# Minibinder substitutions against an MmcQ/YjbR family protein

The target is a DNA-binding protein of the MmcQ/YjbR family, from Bacilli. Its binding site spans several strands and the neighbouring loops.

Target sequence: MFEPQIKARIKHFQQFGNSLPHAKVYYRNDWDVYYFDLQGKMFGLMSSTISENSIITLKGEPESNISLREMYSDVTFGYHVNKRHWNSIKLITSEISDQEIDKMIENSYQLVFNKLPLSVRKSFTESD

Starting minibinder, 64 residues: DPEEEFIAYVAEVLKNPHAVPGAAIANKLLSDGGDPNNPEDRAELRKRLEELVRAMGEKDLEDQ

On the target, Met42, Leu45, Ile55 and Trp86 provide a nonpolar strand surface. It is flanked by Trp31, with acidic neighbours Asp30 and Asp32, and by a loop running from Tyr79 to Asn82. All structures here are modelled, and all effects on binding are predicted from those models rather than measured. Each round alters the parent sequence, meaning the best design up to that point.

1. Ala19Glu/Ile25Val/Gln64Met changes three binder positions. Ala19, in a loop, grazes target Ile55, Ile25 in helix 2 rests against target Trp31, and terminal Gln64 has no regular partner. After these substitutions, the binder is predicted to hold the target more loosely than the parent sequence does, and they are dropped. The variant cannot be placed reliably. A shorter valine may cover Trp31 less well, but the other substitutions could also be responsible.

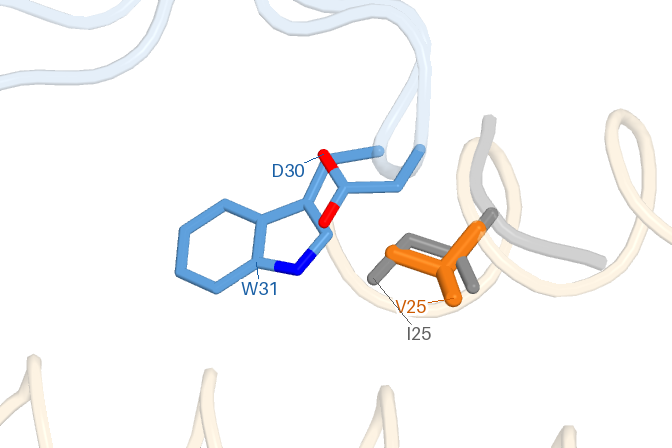
Ile25Val beside target Asp30 and Trp31, with the old side chain gray, the new one orange and target residues blue. Dashes in these pictures mark polar contacts in a single prediction; a bond that most other predictions lack is treated as absent in the text.

2. Lys28Ile/Leu61Tyr replaces a helix 2 lysine lying against target Asp32 and a loop leucine with no lasting contact. Compared with the parent sequence, the variant's predicted binding is far worse, and it is set aside. No dependable pose emerges. Losing a positive charge beside an aspartate is a plausible cause, although this round cannot separate the two changes.

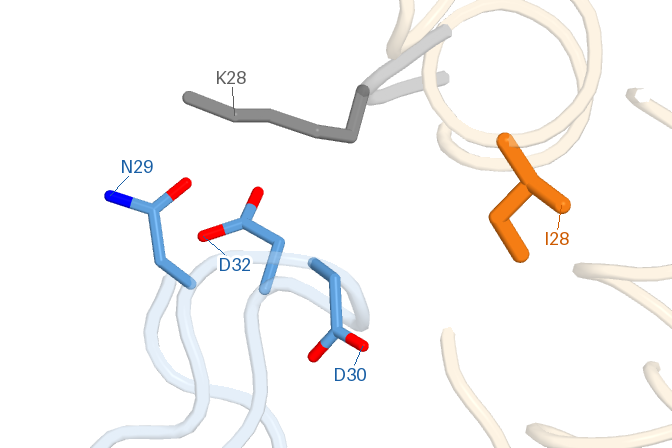
Lys28Ile, overlaid on the earlier pose, near target Asn29, Asp30 and Asp32.

3. His18Phe/Leu52Phe alters a loop histidine touching target Asn53 and a helix 3 leucine touching target Trp31 and Tyr79. Predicted affinity is roughly retained, and the parent sequence stays. In a shifted pose, Phe52 meets both aromatic residues and also target Leu45, while Phe18 has no consistent partner. A gain at one position may offset a loss at the other, or both may be neutral.

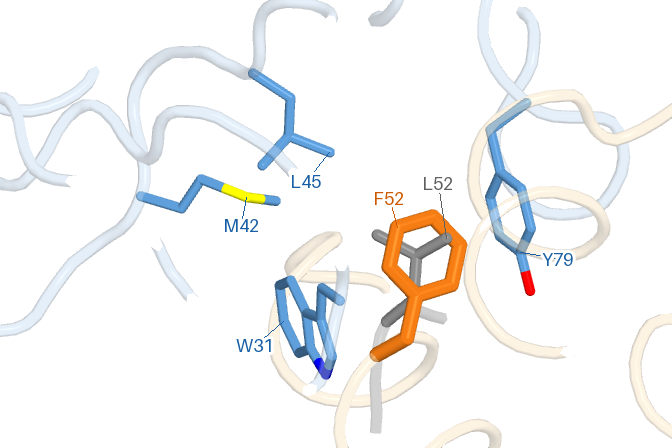
Leu52Phe among target Trp31, Met42, Leu45 and Tyr79.

4. Ile25Glu puts an acid at the helix 2 position that leans on target Trp31. Following this substitution, the binder is expected to bind far less tightly, so Ile25 stays. The modelled placement is uncertain. Glutamate probably gives up nonpolar contact with the tryptophan ring while bringing negative charge toward target Asp30 and Asp32.

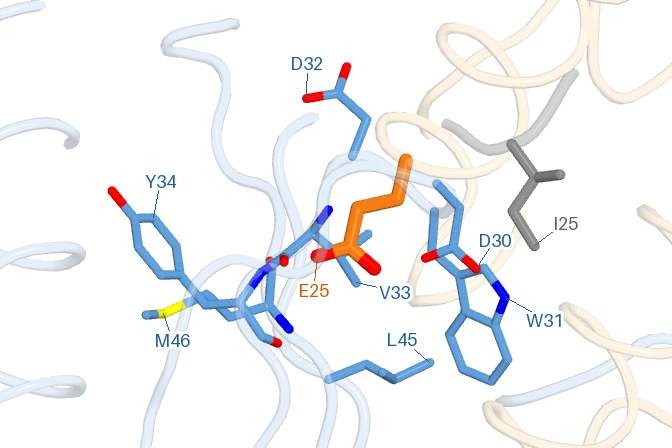
Ile25Glu, overlaid on the earlier pose, with target residues including Asp30, Trp31 and Asp32.

5. Leu61Ala shortens a residue in the binder's C-terminal loop that makes no persistent target contact. The variant is predicted to be neither appreciably stronger nor weaker than the parent sequence, and is not kept. Alanine also lacks a partner, which suggests that the leucine side chain contributes little in this design.

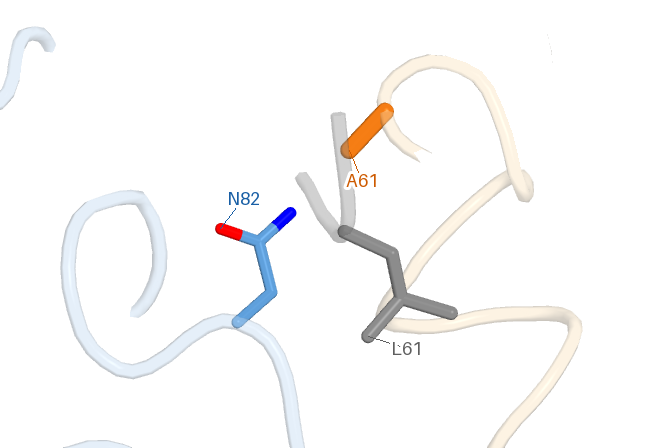
Leu61Ala near target Asn82.

6. Asp63Glu lengthens an acidic loop residue that hydrogen-bonds to target His85. With it in place, the binder approximately matches the parent sequence in computed binding, and Asp63 is retained. Glutamate loses the hydrogen bond and finds no replacement. That bond therefore seems dispensable, perhaps because water competes readily for polar groups near a chain end.

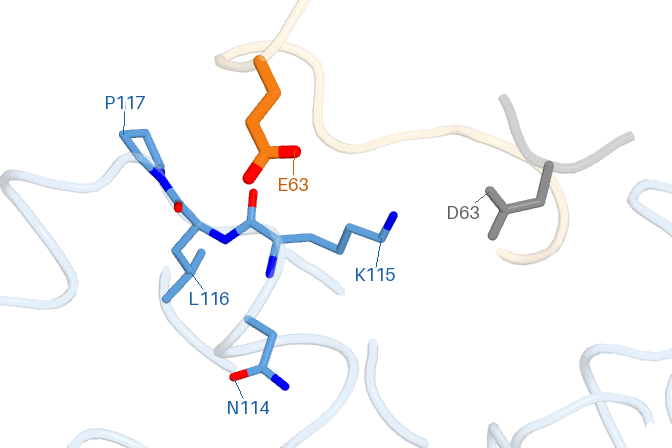
Asp63Glu near target Asn114, Lys115, Leu116 and Pro117, with the old binder overlaid on the new pose.

7. Lys28Gln exchanges the helix 2 lysine beside target Asp32 for a neutral, polar residue. After this substitution, the binder is predicted to hold on far more loosely, so Lys28 stays. There is no trustworthy pose from which to read new contacts. Both glutamine and the isoleucine of round 2 lack a positive charge, suggesting that this acidic part of the target favors one.

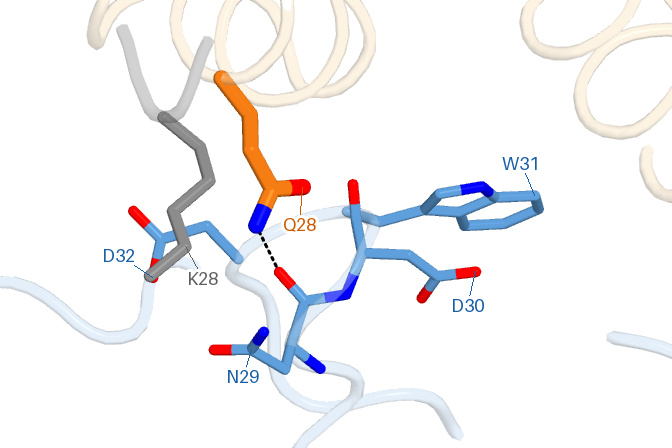
Lys28Gln beside target Asn29, Asp30, Trp31 and Asp32.

8. Pro21Phe/Glu58Tyr replaces a helix 2 proline touching target Leu45, Thr57 and Gly78, and a loop glutamate without a regular partner. The variant's predicted binding is judged better, and it becomes the parent sequence. The binder repositions, with Phe21 covering target Val33, Leu45, Met46, Ile55 and Thr57. Tyr58 lies against target Val81 and Asn82 and hydrogen-bonds to their backbone. Either ring could help by burying more surface, and their shares are unresolved.

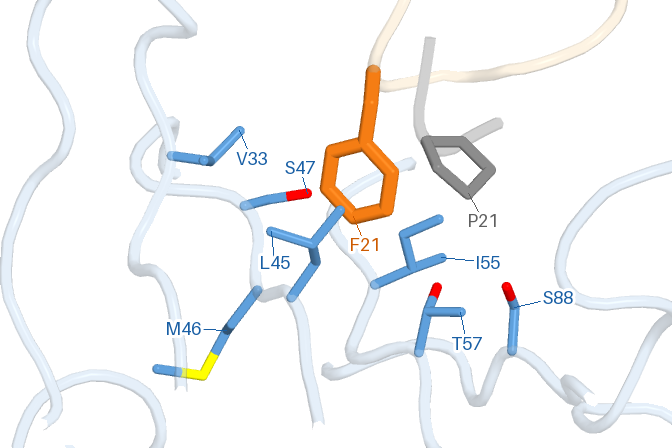
Pro21Phe with target residues including Val33, Leu45, Met46, Ile55 and Thr57.

9. Asp1Ser changes the binder's N-terminal residue, which has no sustained contact with the target. Predicted affinity improves over the parent sequence, and Ser1 is carried forward. Serine does not engage the target either. The substitution removes a negative charge, but the contacts do not explain the gain.

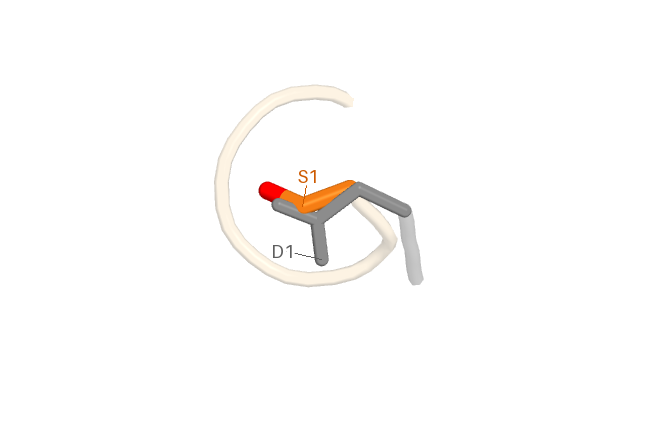
Asp1Ser, with no target residue close enough to draw.

10. Arg48Glu/Ala55Met alters helix 3. Arg48 lies along target Asp30 and hydrogen-bonds to its backbone, while Ala55 sits against target Trp31 and Met42. Following these substitutions, the binder is expected to bind far less tightly, and neither is kept. Its position on the target becomes uncertain. Glutamate may repel Asp30, methionine may crowd a space suited to alanine, or both may happen.

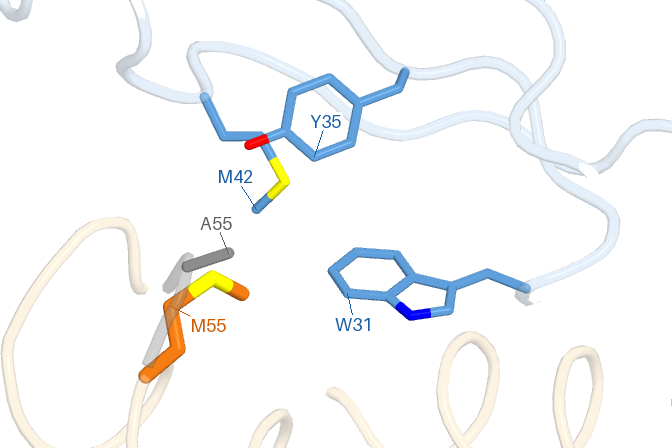
Ala55Met, overlaid on the earlier pose, near target Trp31, Tyr35 and Met42.

11. Gly22Gln/Pro36Leu/Leu52Phe changes a helix 2 glycine and a loop proline, neither in regular contact, plus the helix 3 leucine now touching only target Trp31. The variant is predicted to be the stronger binder and becomes the parent sequence. Phe52 reaches target Trp31, Leu45 and Tyr79, Gln22 brushes Tyr79, and Leu36 has no partner. Binder Leu61 also settles against target Val81 and Asn82. Wider aromatic packing may help, but Leu52Phe appeared without a net gain in round 3, so it cannot take sole credit.

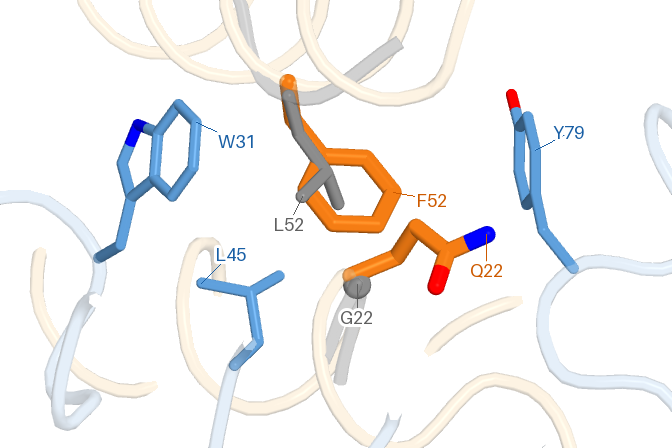
Leu52Phe and Gly22Gln with target Trp31, Leu45 and Tyr79.

12. Asp60Ser removes an acid from the binder's C-terminal loop, at a position with no stable target contact. With it in place, the binder outperforms the parent sequence in predicted binding, and Ser60 is adopted. Serine itself remains unengaged. Elsewhere, binder Ala19 meets target Tyr79, Gln22 hydrogen-bonds to that tyrosine's backbone, and the Arg48 backbone hydrogen-bonds to target Trp31. Binder Phe52 and Met56 lose touch with Tyr79. The benefit is presumably indirect.

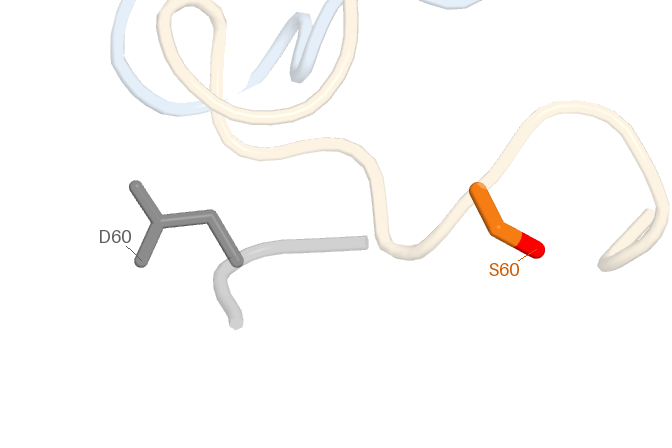
Asp60Ser, with the old binder overlaid on the new pose and no target residue near enough to draw.

13. Ala24Pro/Tyr58Glu replaces a helix 2 alanine that skims target Trp31 and Asp32, and the loop tyrosine now resting on target His80. After these substitutions, the binder is predicted to hold on far more loosely, and both are discarded. The pose moves, and although Glu58 forms a salt bridge with target Lys41, Gln22 loses its hydrogen bond. Pro24 keeps the same light contacts. Proline may distort the helix, and losing the tyrosine ring may also be costly.

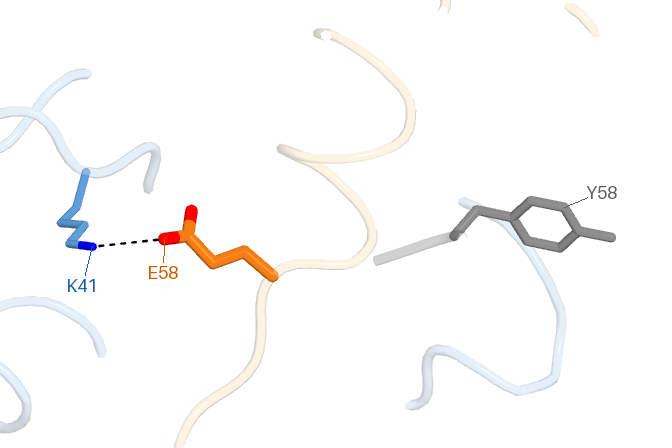
Tyr58Glu with target Lys41, the old binder overlaid on the new pose.

14. Phe21His changes the helix 2 ring that covers target Val33, Leu45, Met46, Ile55 and Thr57. Against the parent sequence, its computed binding is judged about equivalent, and Phe21 remains. Histidine still touches Leu45 and Ile55 and hydrogen-bonds to Thr57. That polar interaction may compensate for the smaller nonpolar footprint.

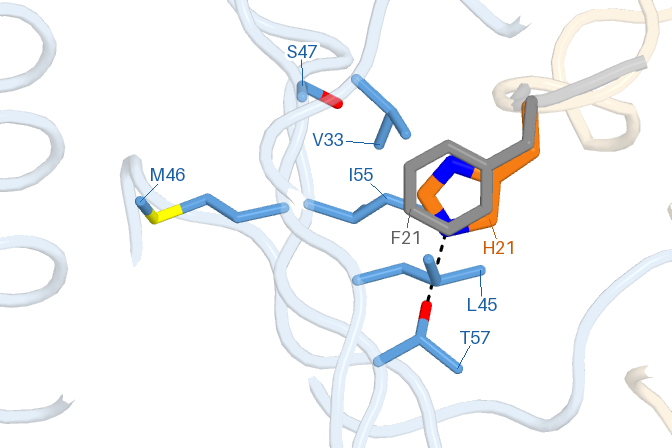
Phe21His with target residues including Val33, Leu45, Ile55 and Thr57.

15. Val20Tyr enlarges a helix 2 residue that sits against target Ile55. Predicted affinity stays near that of the parent sequence, which is left unchanged. Tyrosine contacts target Ser47, Asn53, Ser54 and Ile55 and hydrogen-bonds to Ser47 and Thr49. The cost of displacing water from these polar groups may cancel the value of the added contacts.

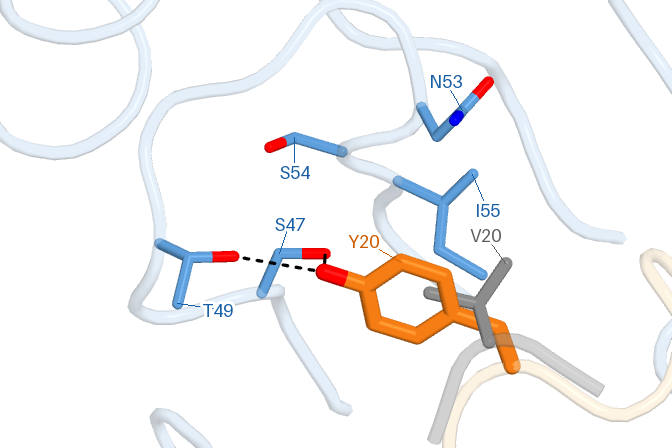
Val20Tyr among target Ser47, Thr49, Asn53, Ser54 and Ile55.

16. Gln22Ala trims the helix 2 side chain that hydrogen-bonds to the backbone of target Tyr79. Following this substitution, the binder is expected to bind far less tightly, so Gln22 stays. Alanine makes no lasting contact. Binder Ala19 also leaves Tyr79 and Arg48 loses its backbone bond to target Trp31, although binder Pro17 and His18 pick up target Phe77 and Gly78. This single change shows that glutamine matters in the model, probably by holding helix 2 in register with the target loop.

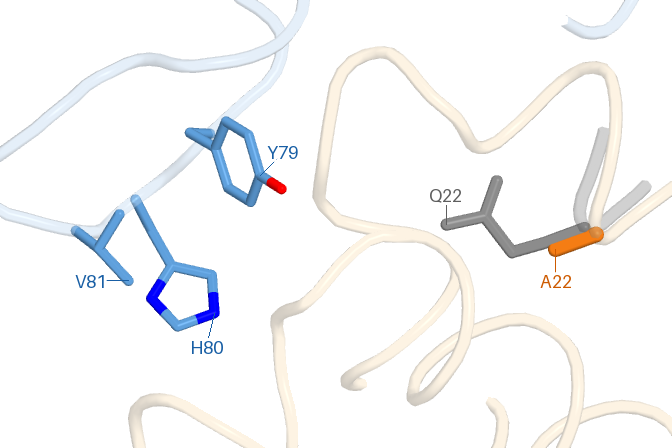
Gln22Ala beside target Tyr79, His80 and Val81.

17. Tyr9Val/Met56Ile alters helices 1 and 3. Tyr9 touches target His80, while Met56 nestles among target Met42, Val81 and Trp86 and shares a backbone-to-backbone hydrogen bond with Asn82. The variant is predicted to be much the weaker binder and is not adopted. Val9 falls out of contact, Ile56 only grazes the nearby target residues, and Gln22 loses its hydrogen bond. Branched isoleucine probably cannot reach as flexible methionine does, though the missing tyrosine may contribute too.

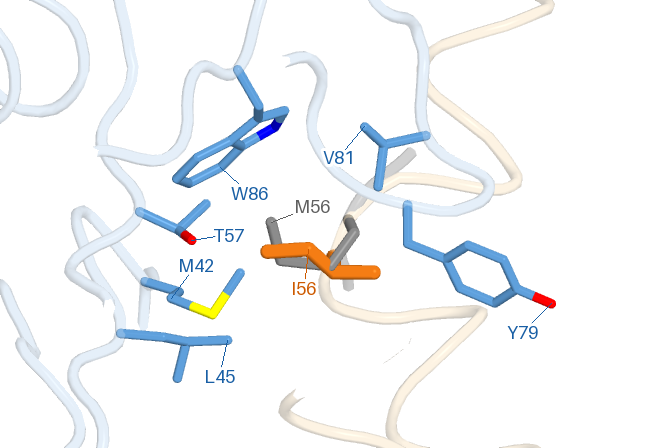
Met56Ile with target residues including Met42, Leu45, Tyr79, Val81 and Trp86.

18. Glu51Pro/Ala55Trp changes two helix 3 residues. Glu51 forms a salt bridge with target Arg28 and lies against Trp31, near the like-charged Asp30, while Ala55 touches target Met42. With these substitutions in place, the binder falls far short of the parent sequence in predicted binding, and both are dropped. The pose changes, with Pro51 only brushing Trp31 and Trp55 meeting Trp31 and Met42, while binder Met56 leaves target Trp86. The lost salt bridge, helix strain from proline and crowding by tryptophan are all possible causes.

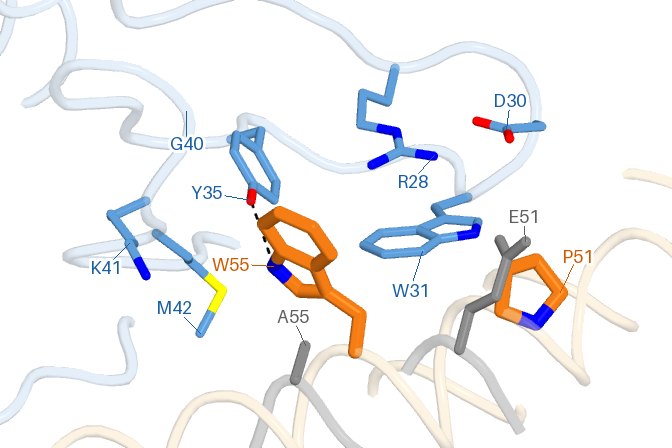
Glu51Pro and Ala55Trp with target residues including Arg28, Asp30, Trp31 and Met42.

The best design overall comes from round 12 and carries Asp1Ser/Pro21Phe/Gly22Gln/Pro36Leu/Leu52Phe/Glu58Tyr/Asp60Ser. Its predicted binding is far better than the starting design's, and its interface is modelled with confidence.

Final sequence: SPEEEFIAYVAEVLKNPHAVFQAAIANKLLSDGGDLNNPEDRAELRKRLEEFVRAMGYKSLEDQ

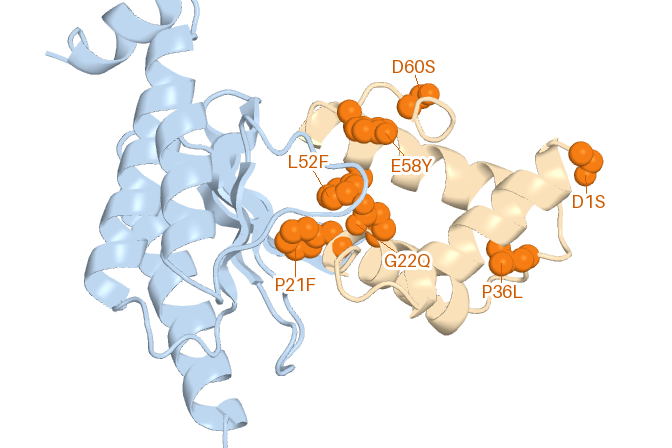
The whole final complex, with the target pale blue, the binder pale orange and side chains that differ from the start as orange spheres.

The predictions favor a binder whose helices 2 and 3 cover target Trp31 and the adjoining strands with nonpolar side chains, supported by a few polar contacts. Single substitutions give the clearest evidence for three binder residues: hydrophobic Ile25 against target Trp31, positively charged Lys28 beside target Asp32, and Gln22 hydrogen-bonding to the backbone of target Tyr79. At binder position 21, phenylalanine and histidine serve about equally over target Leu45, Ile55 and Thr57. Serine is favored over aspartate at binder positions 1 and 60, without any direct contact to explain why.

Evidence for the other positions comes from combined substitutions and is less certain. The favored helix 3 has Arg48 by target Asp30, Glu51 paired with target Arg28, a large nonpolar residue at 52, a small one at 55, and Met56 reaching target Met42, Val81 and Trp86. Binder Tyr9 and Tyr58 supply rings against target His80. The predictions disfavor an acid at position 25, a neutral replacement for Lys28 and trimming Gln22 to alanine. Variants with an acid at 48, proline at 24 or 51, or bulk at 55 also fare poorly. Extra hydrogen bonds, such as those from a tyrosine at position 20, do not by themselves ensure better predicted binding.